# Shaping a minibinder for a Trichuris sulfur carrier

The target is the molybdopterin synthase sulfur carrier subunit from Trichuris.

Target sequence: MDVDASTEQSQIFVKLLFFASARELAHCSSVRLPISIQAAHRKLTGGELKAFIVERFPRLTSIAESCLLAVALNYVDTDDSVELYDGVEVALIPPISGG

Starting binder: NAKKAAKKAFKKLLQLIVKIIILYGKALELEEAAKHHHHHHHEKEIKKYIKEADKYLKQFRKYYKKNKKLFDSKKDYRAFIESFKEWAEYMKNQ

The two are predicted to dock like this:
């Protein structure tokens, strides 16, 4: 009888946004990505989140290391803890070459 | 200690940079969608994204100007920031 309300939801969905070459490699500008509630509750690091994204989108492997990661419009470094919740935007931004 | 200050300043600039890129990117996506349909929908959203991006761009310029010398010893950080500045000037003139 020890089931609590938090075990009823097995997944959250983040809105993954792809920019520039990441959009081309992913073949979409955005996608809803399921993440287990356990993973979301654990407060992944930026590095772990990026690795999770690359696991689902292996075509991004070639650029992933150089991409900036943002969660809810906030830059996330490799060692930063992130807060993920249903509907949060996660952006993958490749290096800018404009000059 | 100077390297720690440069890293902290760089991270602060990255916070502003990602906001600016995402907001201009959203505005550009809506502008491209409107172009294909010849309708005036989303104009308020486009203006809102641009206004918000411009606000962060002003903060970025102020912070970088104040802290520019911190990057004298971190040429890779400076190069990245200068490349973004050029991109942002291009985007603002679109």
């Amino acid at each position: 009888m020890d089931v609590d309300a938090s075990t009823e939801q097995s997944q959250i969905f983040v809105k993954l946004l792809f920019f520039a070459s990441a959009r081309e490699l992913a073949h979409c500008s955005s996608v809803r990505l399921p993440i287990s509630i356990q993973a979301a509750h654990r407060k992944l690091t930026g590095g772990e989140l990026k690795a999770f994204i690359v696991e689902r989108f292996p075509r991004l492997t070639s650029i992933a290391e150089s991409c900036l990661l943002a969660v809810a419009l906030n830059y996330v470094d490799t060692d930063d803890s992130v807060e993920l919740y249903d509907g949060v935007e996660v952006a993958l931004i490749p290096p800018i070459s404009g000059g | 200690n100077a390297k720690k200050a440069a890293k902290k300043a760089f991270k602060k600039l990255l916070q502003l940079i990602v906001k600016i890129i995402i907001l201009y990117g959203k505005a550009l996506e809506l502008e491209e969608a409107a172009k294909h349909h010849h309708h005036h929908h989303h104009e308020k959203e486009i203006k809102k994204y641009i206004k918000e991006a411009d606000k962060y761009l002003k903060q970025f310029r102020k912070y970088y100007k104040k802290n520019k010398k911190l990057f004298d010893s971190k040429k890779d950080y400076r190069a990245f920031i200068e490349s973004f500045k050029e991109w942002a000037e291009y985007m603002k003139n679109q």

All structures and binding changes here come from a computational model, and none is measured.

## The central patch and its edges

If we put V18Y, I22F and E86N into the starting binder, our first template, does it hold the target differently?

Prediction: Yes, it holds far less well. Binder Val18 and Ile22, on helix 1, normally cover a hydrophobic patch including target Phe19, Ala70, Ala91 and Ile93, while Glu86 only grazes target Gly99. The mutant has no reliable placement, perhaps because the rings crowd that patch.

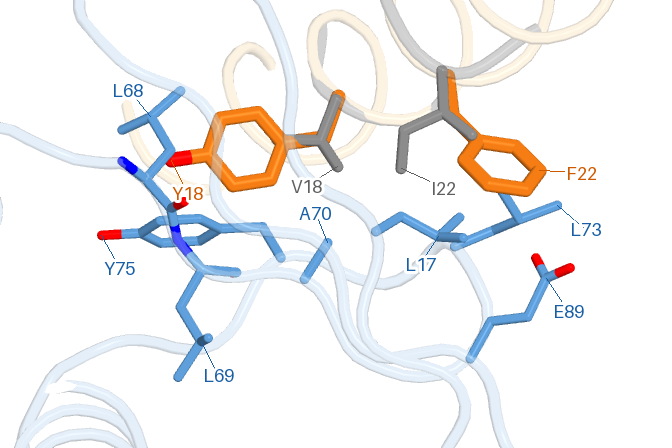
V18Y and I22F overlaid on the earlier pose near target Ala70, Leu73 and Tyr75, with old side chains gray, new ones orange and target residues blue. Throughout, dashed lines are the polar contacts of just the one model drawn; the description keeps to bonds found in a majority of the models.

Might F84H with E86R be expected to bind more poorly?

Prediction: Yes, poorer binding is expected. On binder helix 3, His84 rests against target Pro95, where phenylalanine brushed Ile96, and Arg86 finds no lasting partner. These small shifts don't explain the loss.

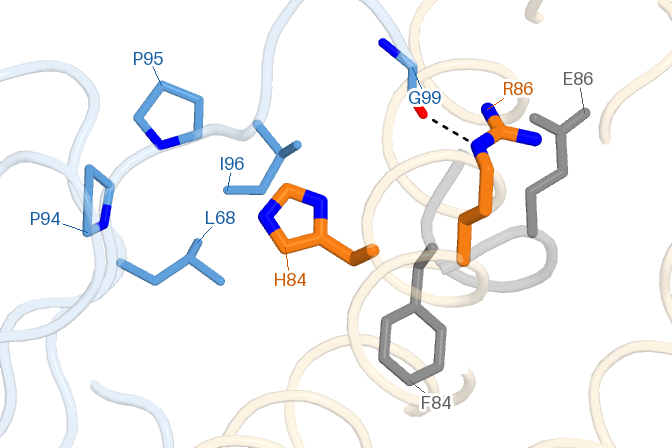
F84H and E86R near target Pro95, Ile96 and Gly99.

What is the net effect of K11Q and Q15L?

Prediction: A large loss in binding. Binder Gln15 hydrogen-bonds to the backbone of target Tyr75, which leucine's side chain cannot do. Position 11 also gives up its faint contact with target Asp77. The missing hydrogen bond is a plausible cause.

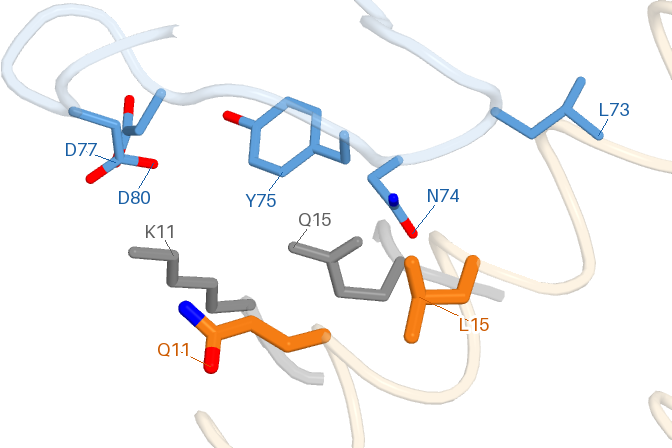
Q15L and K11Q near target Tyr75, Asp77 and Asp80.

Do E29R and F84W leave the target bound more firmly?

Prediction: No, less firmly. Binder Arg29 keeps a hydrogen bond to target Ser29, now through its backbone, and adds one to the Phe18 backbone. Trp84 spreads across target Leu68, Ile93, Pro94 and Pro95. The richer contacts leave the decline unexplained.

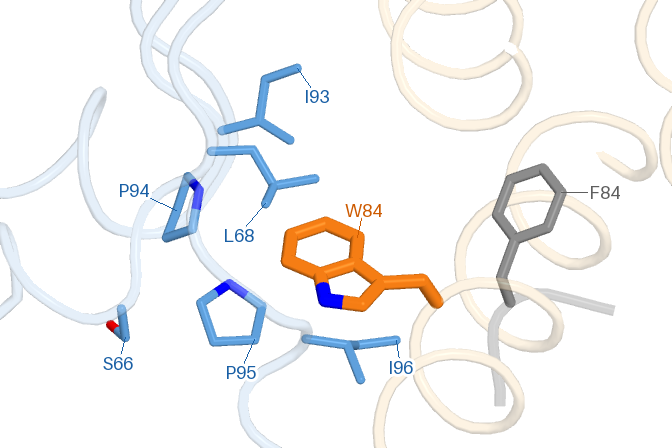
F84W beside target Leu68, Ile93, Pro94 and Pro95.

## Around target Tyr75

Would K4A and Q15N make a stronger or weaker binder?

Prediction: Stronger. Binder position 4 has no stable target contact either way. Asn15 keeps the hydrogen bond to the target's Tyr75 backbone with less packing, and binder Lys11 settles against target Asp77. The shorter amide may fit better, though K4A could contribute. This mutant becomes the template.

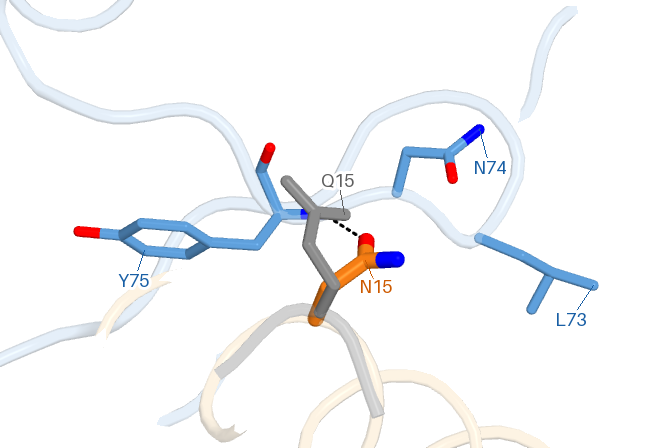
Q15N beside target Leu73, Asn74 and Tyr75.

With L14I and N15Y, would the binder lose grip?

Prediction: Yes, its grip would loosen greatly. Binder Ile14 still meets target Tyr75 but no longer Leu68. Tyr15 leans on target Tyr75 without the backbone hydrogen bond, and binder Lys11 loses its salt bridge to target Asp77. Ring contact seems a poor substitute for those polar links.

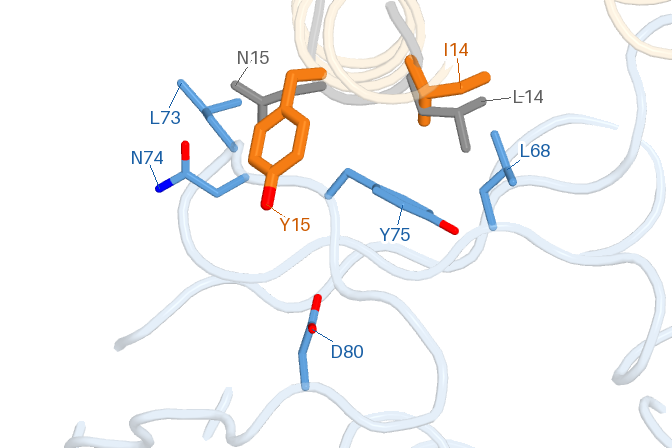
L14I and N15Y near target Leu68 and Tyr75.

## Helix 1 along the target's strands

If we swap in K11R, I22M and F80L, does the hold change?

Prediction: Yes, it weakens. Binder Arg11 preserves lysine's salt bridges to target Asp77 and Asp80. Met22 keeps target Phe19, Leu73 and Ala91 but misses Ile93, and Leu80 drops a light touch on target Leu68. Thinner hydrophobic coverage may be responsible.

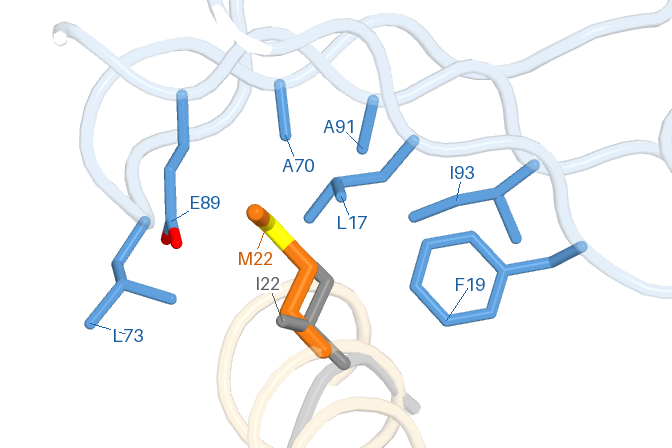
I22M among target Phe19, Leu73, Ala91 and Ile93.

Might I21V, E29K and S83N bind more poorly?

Prediction: No, binding should be similar. Binder Val21 keeps target Ile93 but loses Ile96, and Lys29 gives up the hydrogen bond to target Ser29. Asn83 gains one to the target's Ile96 backbone. These may offset each other, and the template stays.

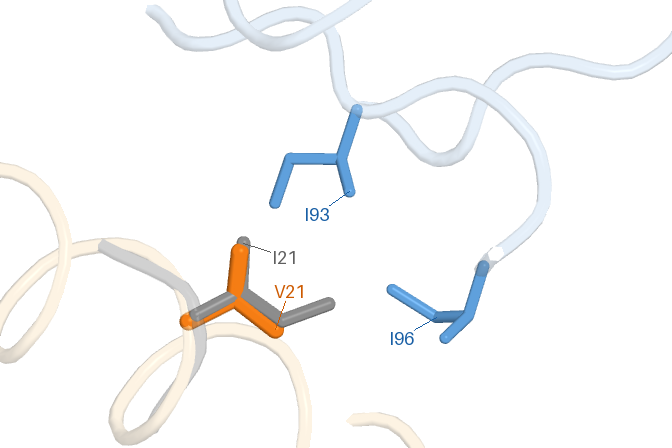
I21V beside target Ile93 and Ile96.

What do I22R and K26R do to binding overall?

Prediction: A large net loss. The model cannot place this mutant with confidence. In the template, binder Lys26 pairs with target Glu89, as arginine also could. Arg22, however, would put a charge among target Phe19, Leu73 and Ile93, making it the likelier problem.

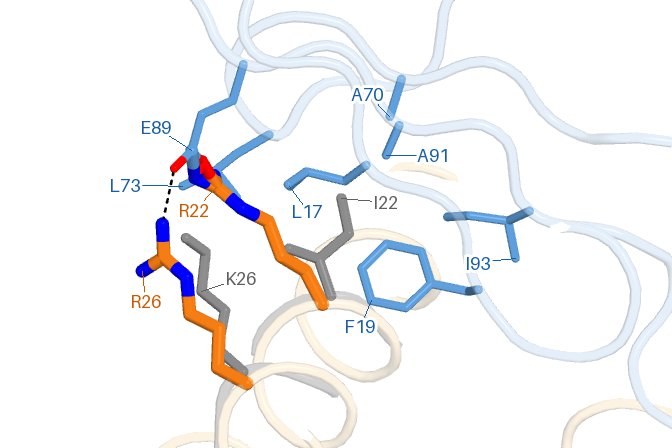
I22R and K26R near target Phe19, Leu73, Glu89 and Ile93.

Is the target held more firmly with V18F and E29R?

Prediction: No, much less firmly. Binder Phe18 meets the same target residues as valine, while Arg29 only skims target Ser29 and Ser30. Binder Lys11 loses target Asp77, and Lys19 loses its hydrogen bond to the target's Leu73 backbone. The larger ring may push helix 1 out of position.

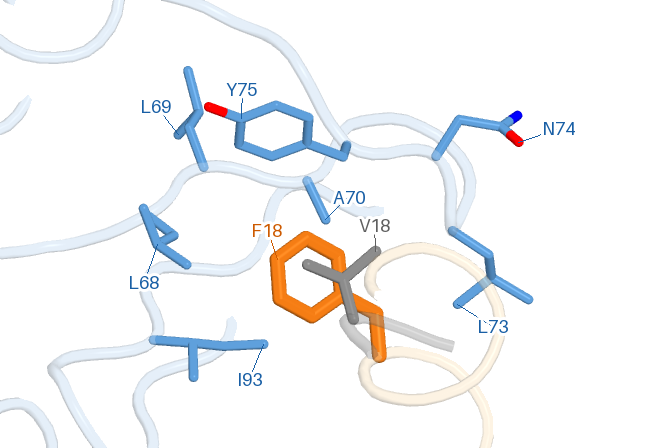
V18F among target Leu68, Ala70, Tyr75 and Ile93.

## Helix 1 and the target's Leu73–Asp80 loop

Would you call the K11R, L14N and H36K mutant stronger or weaker?

Prediction: Neither; it is comparable to the template, which stays. Binder Arg11 bridges target Asp77 and Asp80, and position 36 has no steady partner before or after. Asn14 keeps leucine's contacts with target Leu68 and Tyr75 and adds a hydrogen bond to Tyr75, so this site apparently tolerates a neutral polar group.

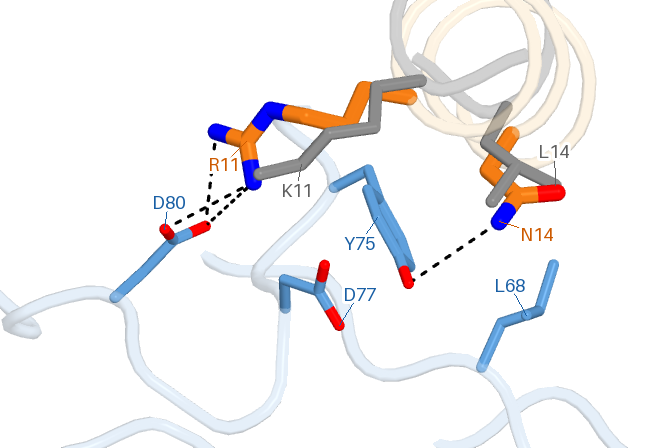
K11R and L14N near target Leu68, Tyr75, Asp77 and Asp80.

Would V18I, I22L and K26L cost the binder its grip?

Prediction: Yes, it would loosen sharply. No dependable pose emerges. Binder Leu26 cannot form lysine's salt bridge with target Glu89, and the other changes reshape the side chains over the hydrophobic patch. Either charge or fit could be at fault.

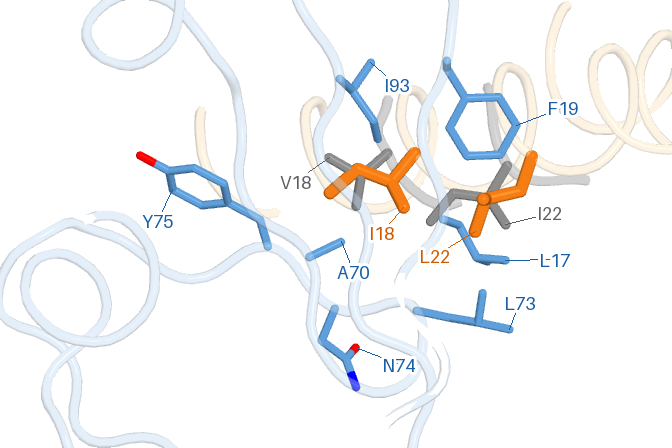
V18I and I22L near target Phe19, Ala70, Leu73 and Ile93.

If we introduce N15I, K19L and W87V, does the binder hold on differently?

Prediction: Yes, far more weakly. Its position on the target becomes uncertain. Binder Asn15 and Lys19 had hydrogen-bonded to target Leu73, Asn74 and Tyr75, and Trp87 had lain against target Ile96. Hydrocarbon side chains cannot supply those bonds, which may explain the loss.

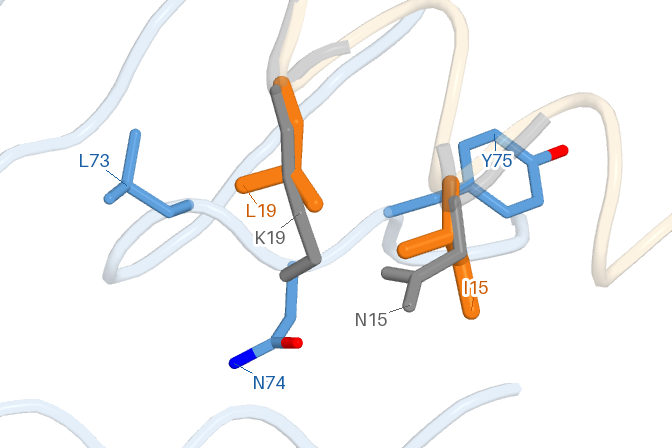
K19L and N15I overlaid on the earlier pose beside target Leu73, Asn74 and Tyr75.

Should we expect poorer binding from N15A, I21W and S83M?

Prediction: Yes, much poorer. Binder Trp21 adds contact with target Phe19, and Met83 presses more closely on target Ile96 and Ser97. But Ala15 cannot hydrogen-bond to target Tyr75. Extra packing apparently fails to compensate, although the added bulk might itself hurt.

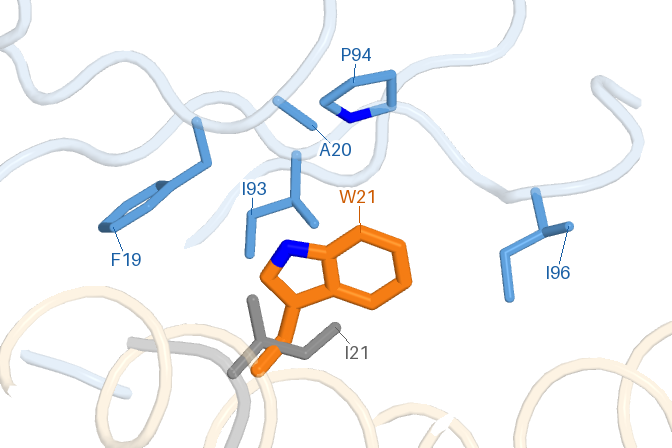
I21W near target Phe19, Ile93 and Ile96.

What is the net effect of L14D, K19W and G25F?

Prediction: A large loss in binding. There is no trustworthy pose to inspect. Binder Asp14 would bring a charge beside target Leu68, Trp19 replaces the lysine that bonds to target Leu73 and Asn74, and Phe25 adds bulk where glycine grazed target Phe19. Any of these could matter.

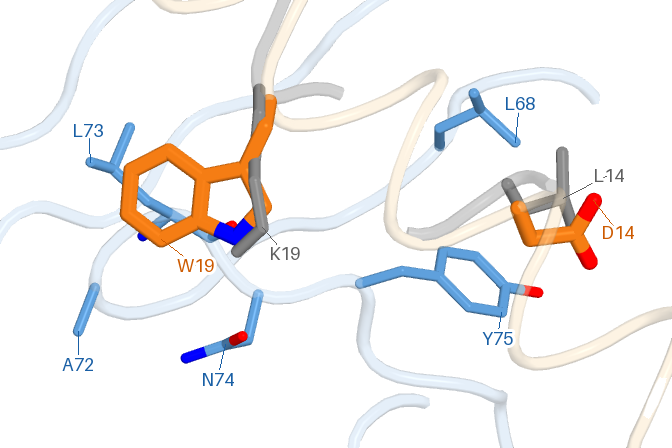
L14D and K19W overlaid on the earlier pose near target Leu68, Leu73, Asn74 and Tyr75.

## The charged rim and helix 3

Do G25D and K26R leave the target more firmly bound?

Prediction: No, about as firmly. Binder Arg26 maintains the salt bridge to target Glu89. Asp25 lies against target Phe19 and pairs with target Arg23, while binder Glu29 loses its bond to target Ser29. The new charge pair brings no evident gain, so the template stays.

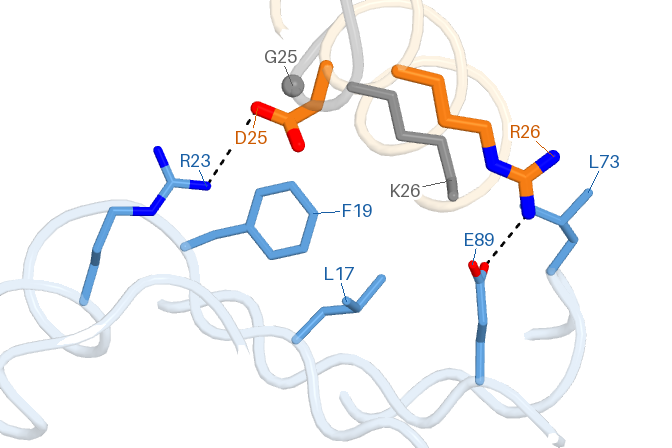
K26R and G25D near target Phe19, Arg23 and Glu89.

Would K11I, K19N and F84L give a stronger or weaker binder?

Prediction: Much weaker. Binder Ile11 touches target Tyr75 but cannot pair with Asp77 or Asp80. Asn19 stays against target Leu73 without lysine's hydrogen bonds, and Leu84 only brushes target Ile93. Losing polar links to this loop is the probable cause.

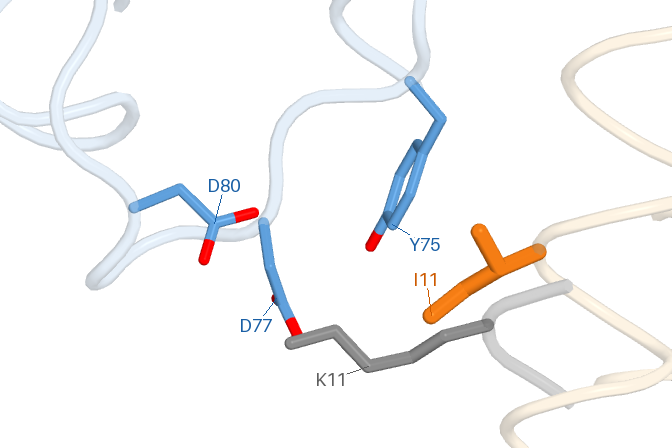
K11I near target Tyr75, Asp77 and Asp80.

With I20A, R61K and W87H, would the binder lose grip?

Prediction: No, its grip would tighten. Binder positions 20 and 61 make no lasting target contact in either form. His87 keeps tryptophan's contact with target Ile96 and adds a hydrogen bond to the Pro94 backbone. Binder Ile21 also gains target Phe19, and Phe84 gains target Leu68. Helix 3 may sit better, though no change is tested alone. This mutant becomes the template.

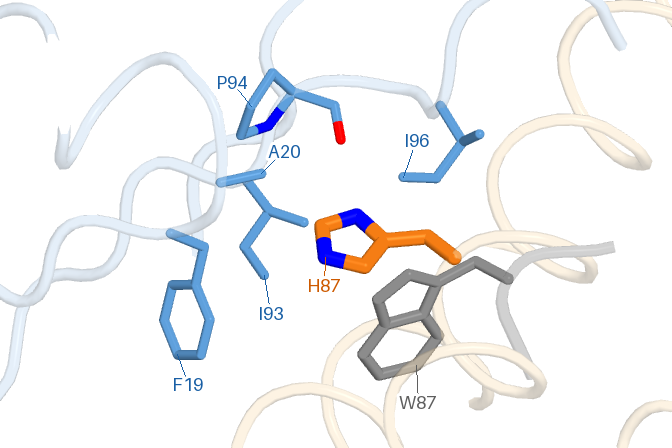
W87H near target Pro94 and Ile96, with the old binder overlaid on the new pose.

If we swap in K11R, Y64W and F84H, does the hold change?

Prediction: Not really; it stays about the same. Binder Arg11 bridges both target Asp77 and Asp80, and position 64 remains without a steady partner. His84 keeps target Leu68, Ile93 and Pro95 but loses Pro94. Binder His87 loses its hydrogen bond, while Ser83 gains one to the target's Ile96 backbone, perhaps an even trade. The template stays.

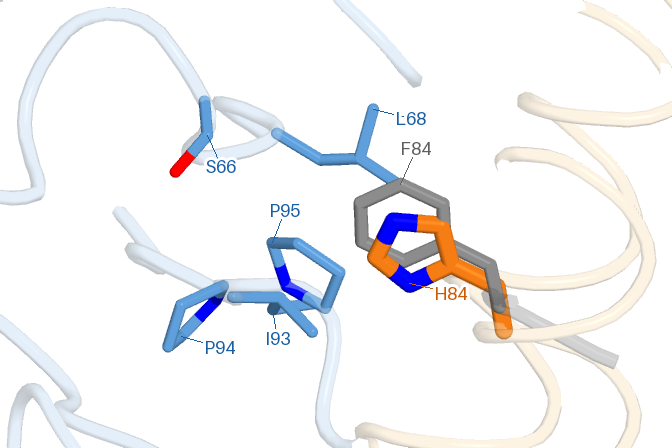
F84H beside target Leu68, Ile93, Pro94 and Pro95.

## What this target wants

The best design carries K4A, Q15N, I20A, R61K and W87H. It is predicted to bind better than the starting binder, with a confidently modelled interface.

Final binder: NAKAAAKKAFKKLLNLIVKAIILYGKALELEEAAKHHHHHHHEKEIKKYIKEADKYLKQFKKYYKKNKKLFDSKKDYRAFIESFKEHAEYMKNQ

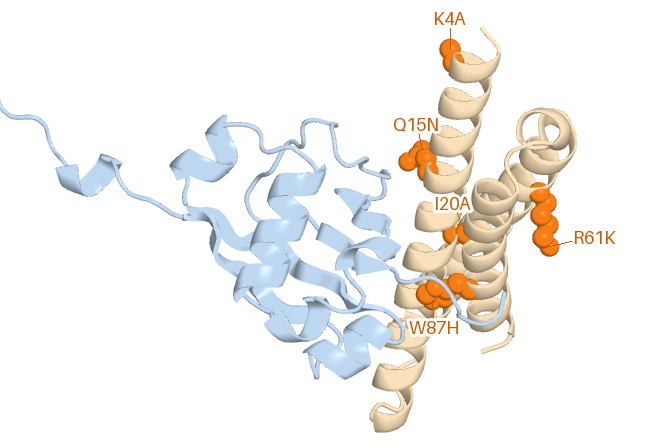
The whole final complex, with the target pale blue, the binder pale orange and side chains that differ from the start as orange spheres.

The predictions favor compact hydrophobic side chains at the center of binder helix 1: Val18 and Ile22, over target Phe19, Ala70, Ala91 and Ile93. Every mutant altering either fares worse, even with similar replacements, though always alongside other changes.

Around that center, they favor polar partners. Binder position 15 suits an amide that bonds to the target's Tyr75 backbone, with asparagine in the best design, and Lys19 serves target Leu73 and Asn74. Lysine or arginine fits at binder position 11, facing target Asp77 and Asp80, and at 26, facing target Glu89.

Binder positions 14 and 21 seem more forgiving, accepting leucine or asparagine and isoleucine or valine, respectively. On helix 3, the favored arrangement has Phe84 or His84 against target Leu68 and Pro95, and His87 beside target Pro94 and Ile96.

The predictions argue against rings at binder positions 18 and 22, a charge at 22, and hydrophobic replacements at 11, 15, 19 or 26. Extra contact alone is no guarantee of better predicted binding.